# Tuning a minibinder against glutathione S-transferase

The target was a vertebrate glutathione S-transferase, from an enzyme family that attaches glutathione to reactive compounds. Its site was mostly helical, mixing hydrophobic and charged side chains, and also took in a loop and the C-terminal tail.

Target sequence: MFQQVPMVEIDGMKLVQTRAILNYIASKYNLYGKDIKERALMTLVILSFRIDMYAEGVFDLGEMIMHLPLCPPAEKDAKLAQIREKTTNRYLPAFEKVLKSHGQDYLVGNRLSRADVHLVELLYYVEEVDPSLLASFPLLKALKSRVSSLPTVKKFLQPGSQRKPLADEKTIEEARRVFKF

Starting minibinder, 92 residues: GESRISLKKLLRFMNEFGYGFVAALLEDEDREARIALIRRYAKRFFRNVIVPLFGYPSDAEVTVDREDDDTIVVTIRSPKRTSREIVDLDDN

Predicted complex (target, then binder):
């Protein structure tokens, strides 16, 4: 019943709903946002929405890549071509532009957030698909290096660590046995 | 259907389906913050991987509930069937 927020899709990312919310909040707080506490709260809300928006964009592409092992063999080349096209023409350019627009080290608020962590994990899977896909995105490569150097992430990435490549048929078959669905 | 899994084994599957980095980064979070993030990413893992893998409709409802201090339950609901996965949070 209270369905509501209109959606206008722009460049394959779901930015419109979040943008409308951000515009509403900015308008409301401009009307009475003279209190430093209220301005700080508005800033935190806006940053939180941006983090969520970028994470959803990461998951849009990540889901396509994660479904590749489930793809019928006859359709795999077409799916790979689609992934390459969307990676280099839609998703990576959008994130590179975000970093370029503010010149800061991270996607949101000039500090590490889970959006950066998710994006860098995606970039590792993009490299597994095709290492050449990152060639035109120097800011994303720098972000990848920066996040990868964090102590807990670095430990996770070392050889013999918990990080795994994309699921293969053996992993999928094991999941079918373990979950009683 | 219903099954049970340790958190360690669930995180292994999640890692193999692209949900691994957050667990490594969150190593320094307190227990409640870690559980909240486990719930968030388990929900995404079940929705994006388990739902299609087991032939649930793409709009099947996935919820993750904290049952007690040591357990969460992931539930997948659709008109024709419901499945539950019980996750033991502290099973070594």
């Amino acid at each position: 019943m209270f369905q509501q927020v209109p959606m206008v899709e722009i460049d394959g990312m779901k930015l419109v709903q979040t943008r409308a919310i951000l515009n509403y909040i900015a308008s409301k707080y401009n009307l009475y946002g003279k209190d430093i506490k209220e301005r700080a709260l508005m800033t935190l809300v806006i940053l939180s929405f941006r983090i969520d928006m970028y994470a959803e964009g990461v998951f849009d592409l990540g889901e396509m890549i994660m479904h590749l092992p489930l793809c019928p063999p006859a359709e795999k080349d077409a799916k790979l071509a689609q992934i390459r096209e969307k990676t280099t023409n839609r998703y990576l350019p959008a994130f590179e532009k975000v970093l370029k627009s503010h010149g800061q080290d991270y996607l949101v608020g000039n500090r590490l957030s889970r959006a950066d962590v998710h994006l860098v994990e995606l970039l590792y899977y993009v490299e597994e698909v095709d290492p050449s896909l990152l060639a035109s995105f120097p800011l994303l490569k720098a972000l990848k290096s920066r996040v990868s150097s964090l102590p807990t992430v670095k430990k996770f990435l070392q050889p013999g660590s918990q990080r795994k490549p994309l699921a293969d048929e053996k992993t999928i078959e094991e999941a079918r046995r373990v979950f009683k669905f | 259907g219903e099954s049970r899994i340790s958190l360690k084994k669930l995180l292994r599957f999640m890692n193999e389906f692209g949900y691994g980095f957050v667990a490594a980064l969150l190593e320094d979070e307190d227990r409640e913050a870690r559980i909240a993030l486990i719930r968030r990413y388990a929900k995404r893992f079940f929705r994006n991987v388990i739902v299609p893998l087991f032939g649930y409709p793409s709009d099947a409802e996935v919820t993750v509930d904290r049952e007690d201090d040591d357990t969460i339950v992931v539930t997948i609901r659709s008109p024709k069937r419901t499945s539950r996965e019980i996750v033991d949070l502290d099973d070594n």

All structures and binding effects here were computed, not measured. Every change was made in the binder, and target residues are labelled as such.

## Round 1: p.Phe17Ser + p.Tyr41Phe + p.Arg81Tyr

Phe17 in helix 1 rested against target Ala167, Thr171 and Ile172. Tyr41 in helix 3 touched target Phe59 and hydrogen-bonded to target His118, while Arg81 in strand 4 grazed target Phe181.

Of the two, the starting design and this variant, the better predicted binder was the starting design, by far. The variant could not be placed reliably. Losing a packed ring and a bonding hydroxyl may have hurt, but no change was tested alone.

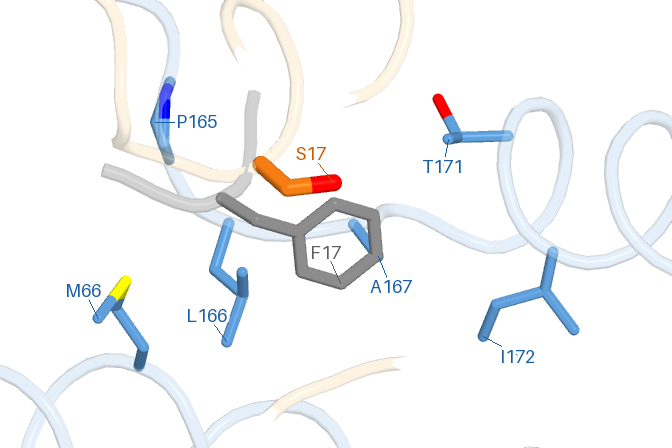
p.Phe17Ser near target Ala167, Thr171 and Ile172, with the old side chain gray, the new one orange and target residues blue. Only one of the repeated predictions is pictured each time, with dashes for its possible hydrogen bonds; the discussion ignores those that don't recur across predictions.

## Round 2: p.Asn48Lys

Asn48 in helix 3 made a backbone hydrogen bond to target His67. The change was expected to leave the complex about as stable, and was not kept. Lysine retained that bond, which needs no particular side chain, and reached target Glu63 without evident benefit.

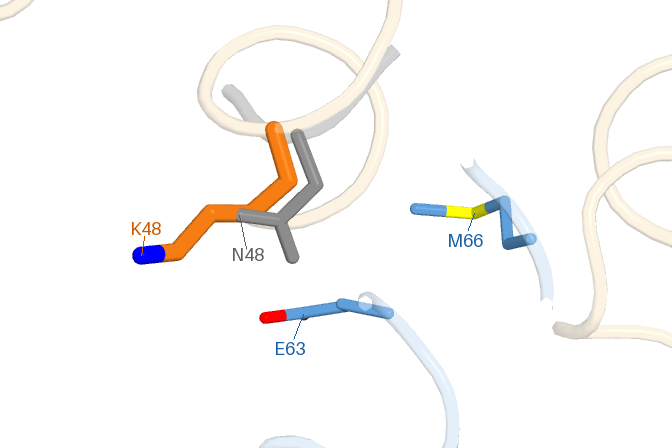
p.Asn48Lys beside target Glu63 and Met66.

## Round 3: p.Asn15Gln

Asn15 in helix 1 hydrogen-bonded to the backbone of target Gln162 and Lys164 and, through its own backbone, to target Tyr125. It also lay against target Phe156, Arg163 and Lys164.

What the change produced was weaker predicted binding. Glutamine only brushed target Gln162. Its extra methylene probably pushed the amide out of register with the loop.

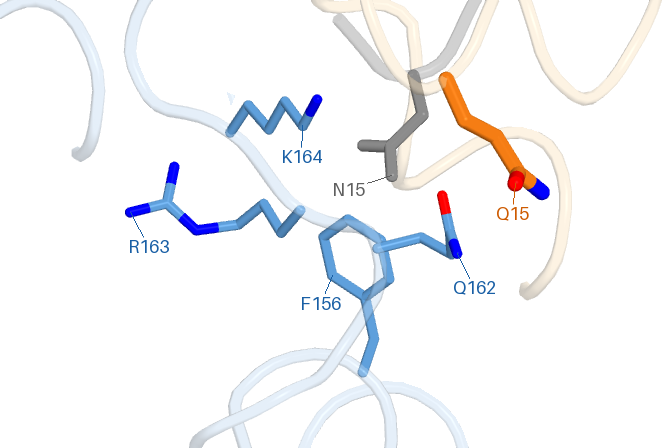
p.Asn15Gln with target Phe156, Gln162, Arg163 and Lys164.

## Round 4: p.Phe46Trp

Phe46 in helix 3 nestled against target Phe179 and Phe181. Between the current lead and this variant, the prediction heavily favored the lead. No trustworthy bound arrangement emerged, possibly because the larger indole did not fit this aromatic cluster.

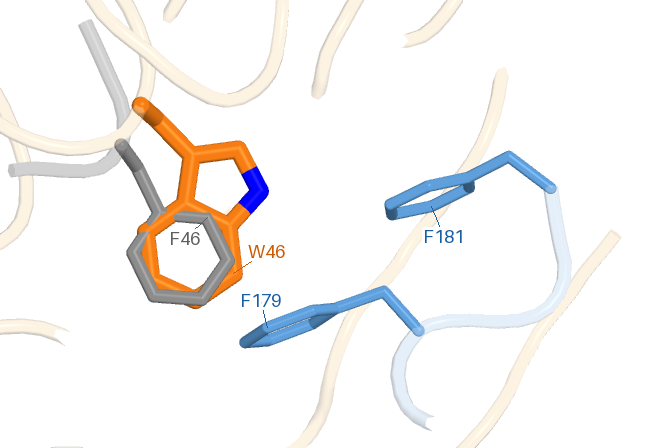
p.Phe46Trp beside target Phe179 and Phe181.

## Round 5: p.Glu16Arg + p.Ala24Gly + p.Arg44Lys

Glu16 in helix 1 touched target Lys164 and hydrogen-bonded to target Thr171 and Ala167, the latter backbone to backbone. Ala24 in helix 2 skimmed target Thr152. Arg44 in helix 3 formed a salt bridge with target Glu56 and leaned on target Phe59.

This set was expected to weaken the complex. Arg16 lost the bond to target Ala167, Gly24 had no stable partner, and Lys44 merely grazed target Glu63. Gly20 also lost its backbone bond to target Glu121. Glycine may have loosened helix 2, though any of the changes could have contributed.

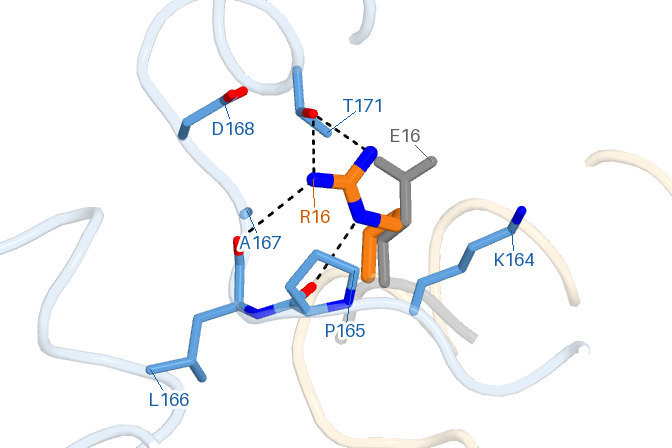
p.Glu16Arg near target Lys164, Ala167 and Thr171.

## Round 6: p.Glu2Gln + p.Glu27Arg + p.Leu53Phe

Glu2 in strand 1 hardly reached target Lys180. Glu27 in helix 2 touched target Thr152 and paired with target Lys155, and Leu53 in helix 3 held target Arg176 by packing and a backbone bond.

The predicted result was essentially unaltered binding, so the current lead stayed. Gln2 and Arg27 made no lasting contacts, while Phe53 moved onto target His67 and Leu70. New packing may have offset the lost polar contacts.

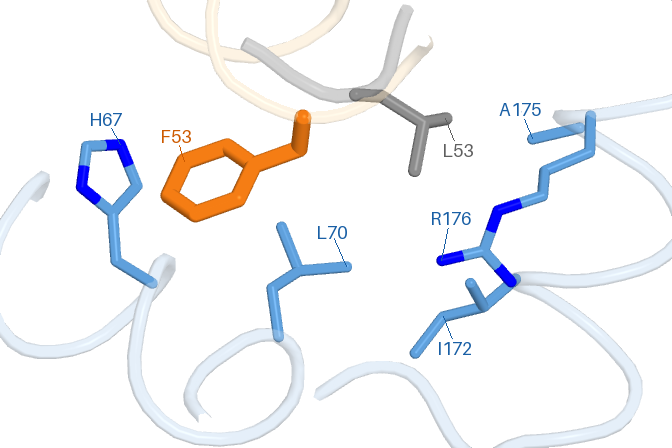
p.Leu53Phe among target His67, Leu70 and Arg176.

## Round 7: p.Arg44Asp

Arg44 still bridged to target Glu56 and lay on target Phe59. Of the current lead and the variant, the better predicted binder was the variant, which became the lead.

Asp44 stayed against target Phe59 but formed a salt bridge with target Arg114. That arginine had sat close to the binder's Arg40, so an acid probably relieved a crowd of positive charge. Packing grew elsewhere, including Phe17 against target Met66, although Glu27 lost its salt bridge and Tyr41 its hydrogen bond.

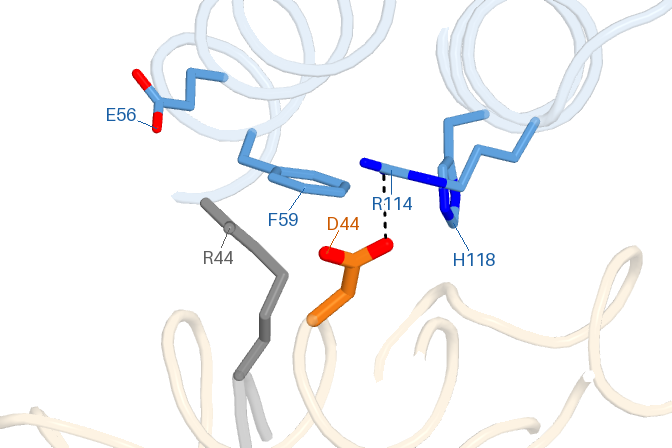
p.Arg44Asp with target Glu56, Phe59 and Arg114.

## Round 8: p.Glu85Gln

Glu85 in strand 4 lay against target Phe179 and Phe181. This change was expected to strengthen the complex, and it was carried forward.

Gln85 touched the same rings, and a neutral amide is probably cheaper to bury there than a carboxylate. Farther away, Ala24 gained a backbone hydrogen bond to target Thr152.

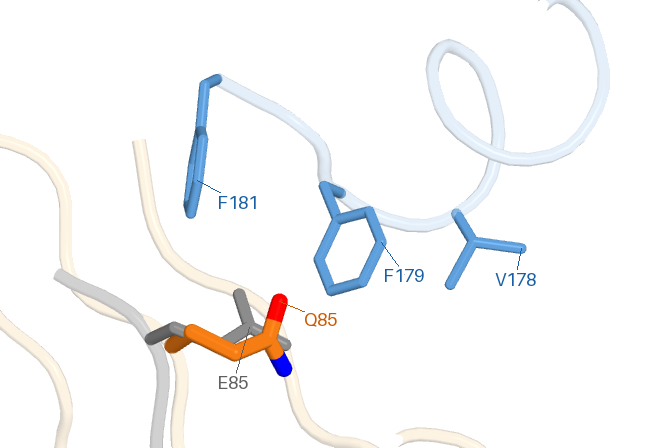
p.Glu85Gln beside target Val178, Phe179 and Phe181.

## Round 9: p.Asn15Ile + p.Tyr19Thr + p.Ala24Asn

Asn15 bonded to the backbone of target Gln162 and Lys164. In helix 2, Tyr19 met target Phe59 and His118, and Ala24 now sat against target Thr152, Val153 and Phe156.

What these changes produced was far weaker predicted binding, with no dependable placement on the target. Isoleucine lacks the amide, threonine lacks the ring, and asparagine needs more room than alanine, so each was a plausible cause.

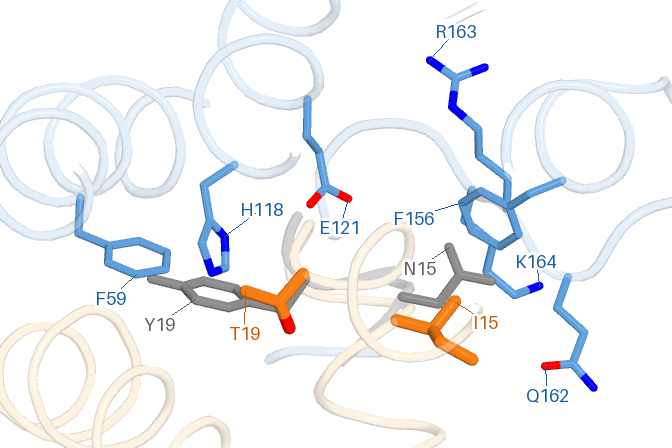
p.Asn15Ile + p.Tyr19Thr with target Phe59, His118, Gln162 and Lys164.

## Round 10: p.Ser3Gln

Ser3 in strand 1 hydrogen-bonded to the backbone of target Val178 and touched target Lys180. Neither design was clearly the better predicted binder, and the current lead remained. Gln3 kept only the contact with target Lys180, suggesting that the bond mattered little.

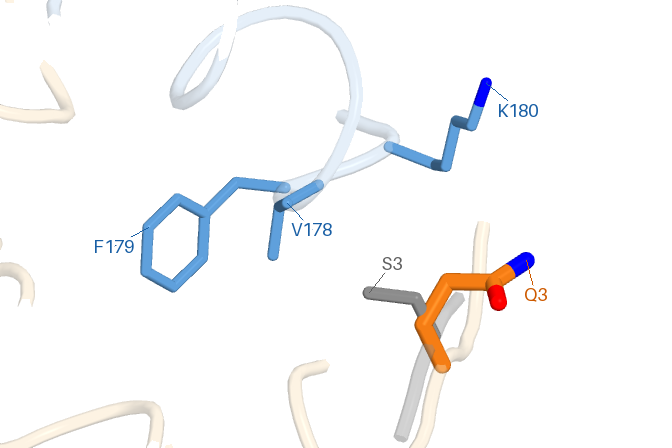
p.Ser3Gln near target Val178, Phe179 and Lys180.

## Round 11: p.Tyr19Phe + p.Asn48His + p.Phe54Met

Tyr19 contacted target Phe59 and His118, and Asn48 by now touched target Phe59. Phe54 in helix 3 pressed on target Arg176, Phe179 and Phe181.

The trio was expected to strengthen the complex, and all three entered the current lead. Phe19 kept its partners without the hydroxyl. His48 added hydrogen bonds to target Glu56 and Glu63, and Met54 lay along target Arg176, Phe179 and Lys180. A less polar ring, new bonds or a more flexible side chain could each have helped, and this round could not separate them.

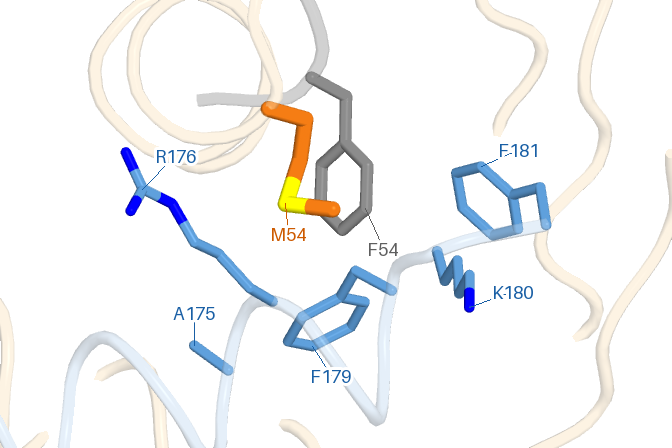
p.Phe54Met among target Arg176, Phe179, Lys180 and Phe181.

## Round 12: p.His48Leu

His48 bonded to target Glu56 and Glu63 and rested on target Phe59. The change produced about the same modelled binding, and histidine stayed. Leu48 retained only target Phe59, so the hydrogen bonds looked dispensable and were a doubtful explanation for the previous gain.

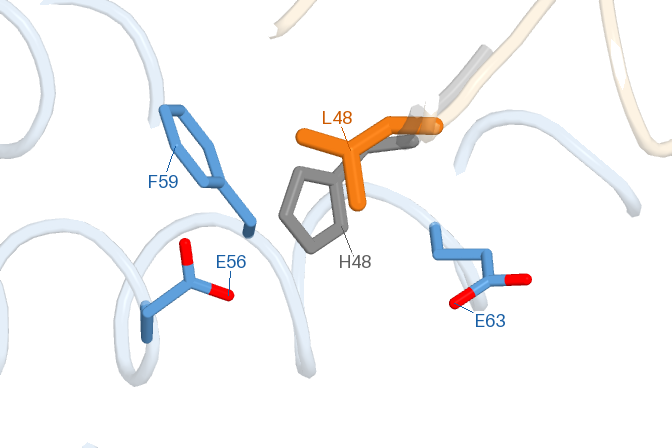
p.His48Leu with target Glu56, Phe59 and Glu63.

## Round 13: p.Ser3Gln + p.Phe21Ile + p.Ile35Val

Ser3 now touched target Phe181, while Ile35 in helix 3 had no persistent target contact. Phe21 in helix 2 filled a pocket of target Val117, Val120, Glu121, Tyr124, Val153, Phe156 and Leu157.

Of the two designs, the current lead was the better predicted binder. Ile21 no longer reached target Val120, Tyr124 or Leu157. Gln3 added contacts along the target's tail and Val35 stayed off the interface, making the underfilled pocket the likeliest cause.

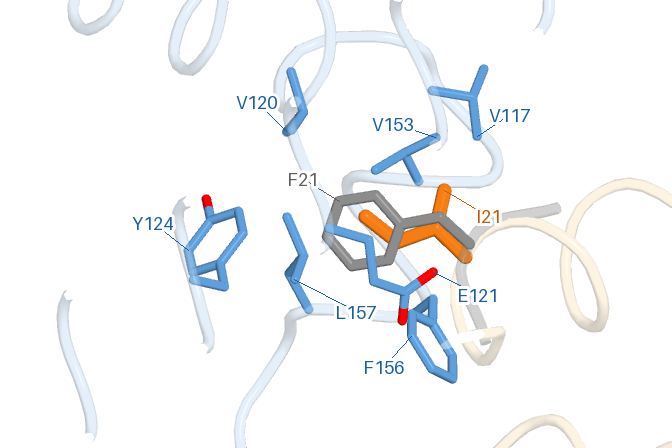
p.Phe21Ile among target Val117, Val120, Tyr124 and Leu157.

## Round 14: p.Phe21Ile

Phe21 occupied that same pocket, its backbone bonded to target Glu121. Alone, the change was expected to weaken the complex, and it was dropped.

The backbone bond survived, but the same pocket contacts vanished, and Val22 again left target Val117 and His118. Hydrophobicity apparently was not enough without the ring's reach.

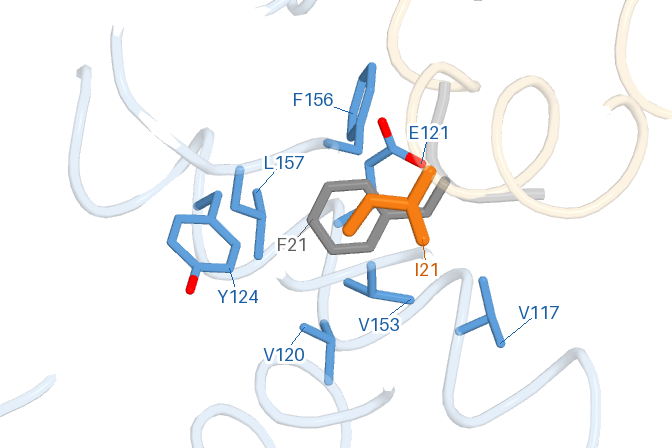
p.Phe21Ile with target Glu121, Tyr124, Val153 and Phe156.

## Round 15: p.Ser3Gln

Ser3 rested on target Phe181. What the change produced was practically unaltered predicted binding, so serine stayed. Gln3 added a hydrogen bond to the backbone of target Val178, while Gln85 lost touch with target Phe179. This supported position 21 as the source of the loss in round 13.

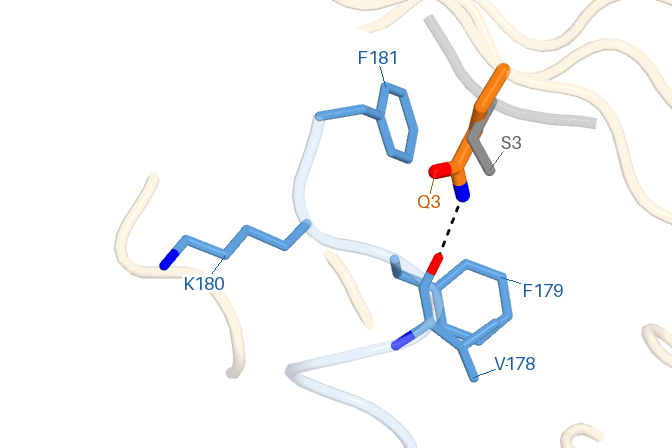
p.Ser3Gln beside target Val178, Phe179 and Phe181.

## The resulting design

The best design overall carried p.Tyr19Phe + p.Arg44Asp + p.Asn48His + p.Phe54Met + p.Glu85Gln and was predicted to bind far better than the start.

Final sequence: GESRISLKKLLRFMNEFGFGFVAALLEDEDREARIALIRRYAKDFFRHVIVPLMGYPSDAEVTVDREDDDTIVVTIRSPKRTSRQIVDLDDN

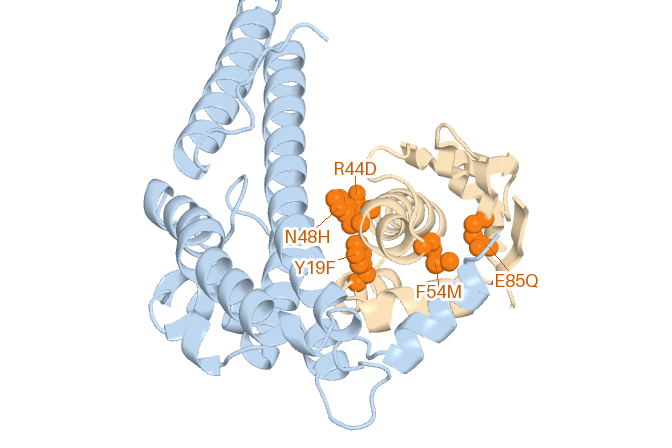
The whole final complex, with the target pale blue, the binder pale orange and side chains that differ from the start as orange spheres.

## What this target wants from a binder

The predictions favored phenylalanine at binder position 21, reaching target Val120, Tyr124 and Leu157, and at 46, against target Phe179. Phe13, Phe17, Phe19 and Met54 supplied further hydrophobic packing, though none was tested alone.

Among polar residues, they favored a short amide at 15 for the target's loop, aspartate at 44 facing target Arg114, and neutral glutamine at 85 beside the aromatic tail. Positions 3 and 48 tolerated the substitutions tried, and extra hydrogen bonds there brought no clear predicted gain.

The clearest things to avoid, on these predictions, were mismatches in size and shape: a longer amide at 15, a short branched side chain at 21 and a bulkier ring at 46.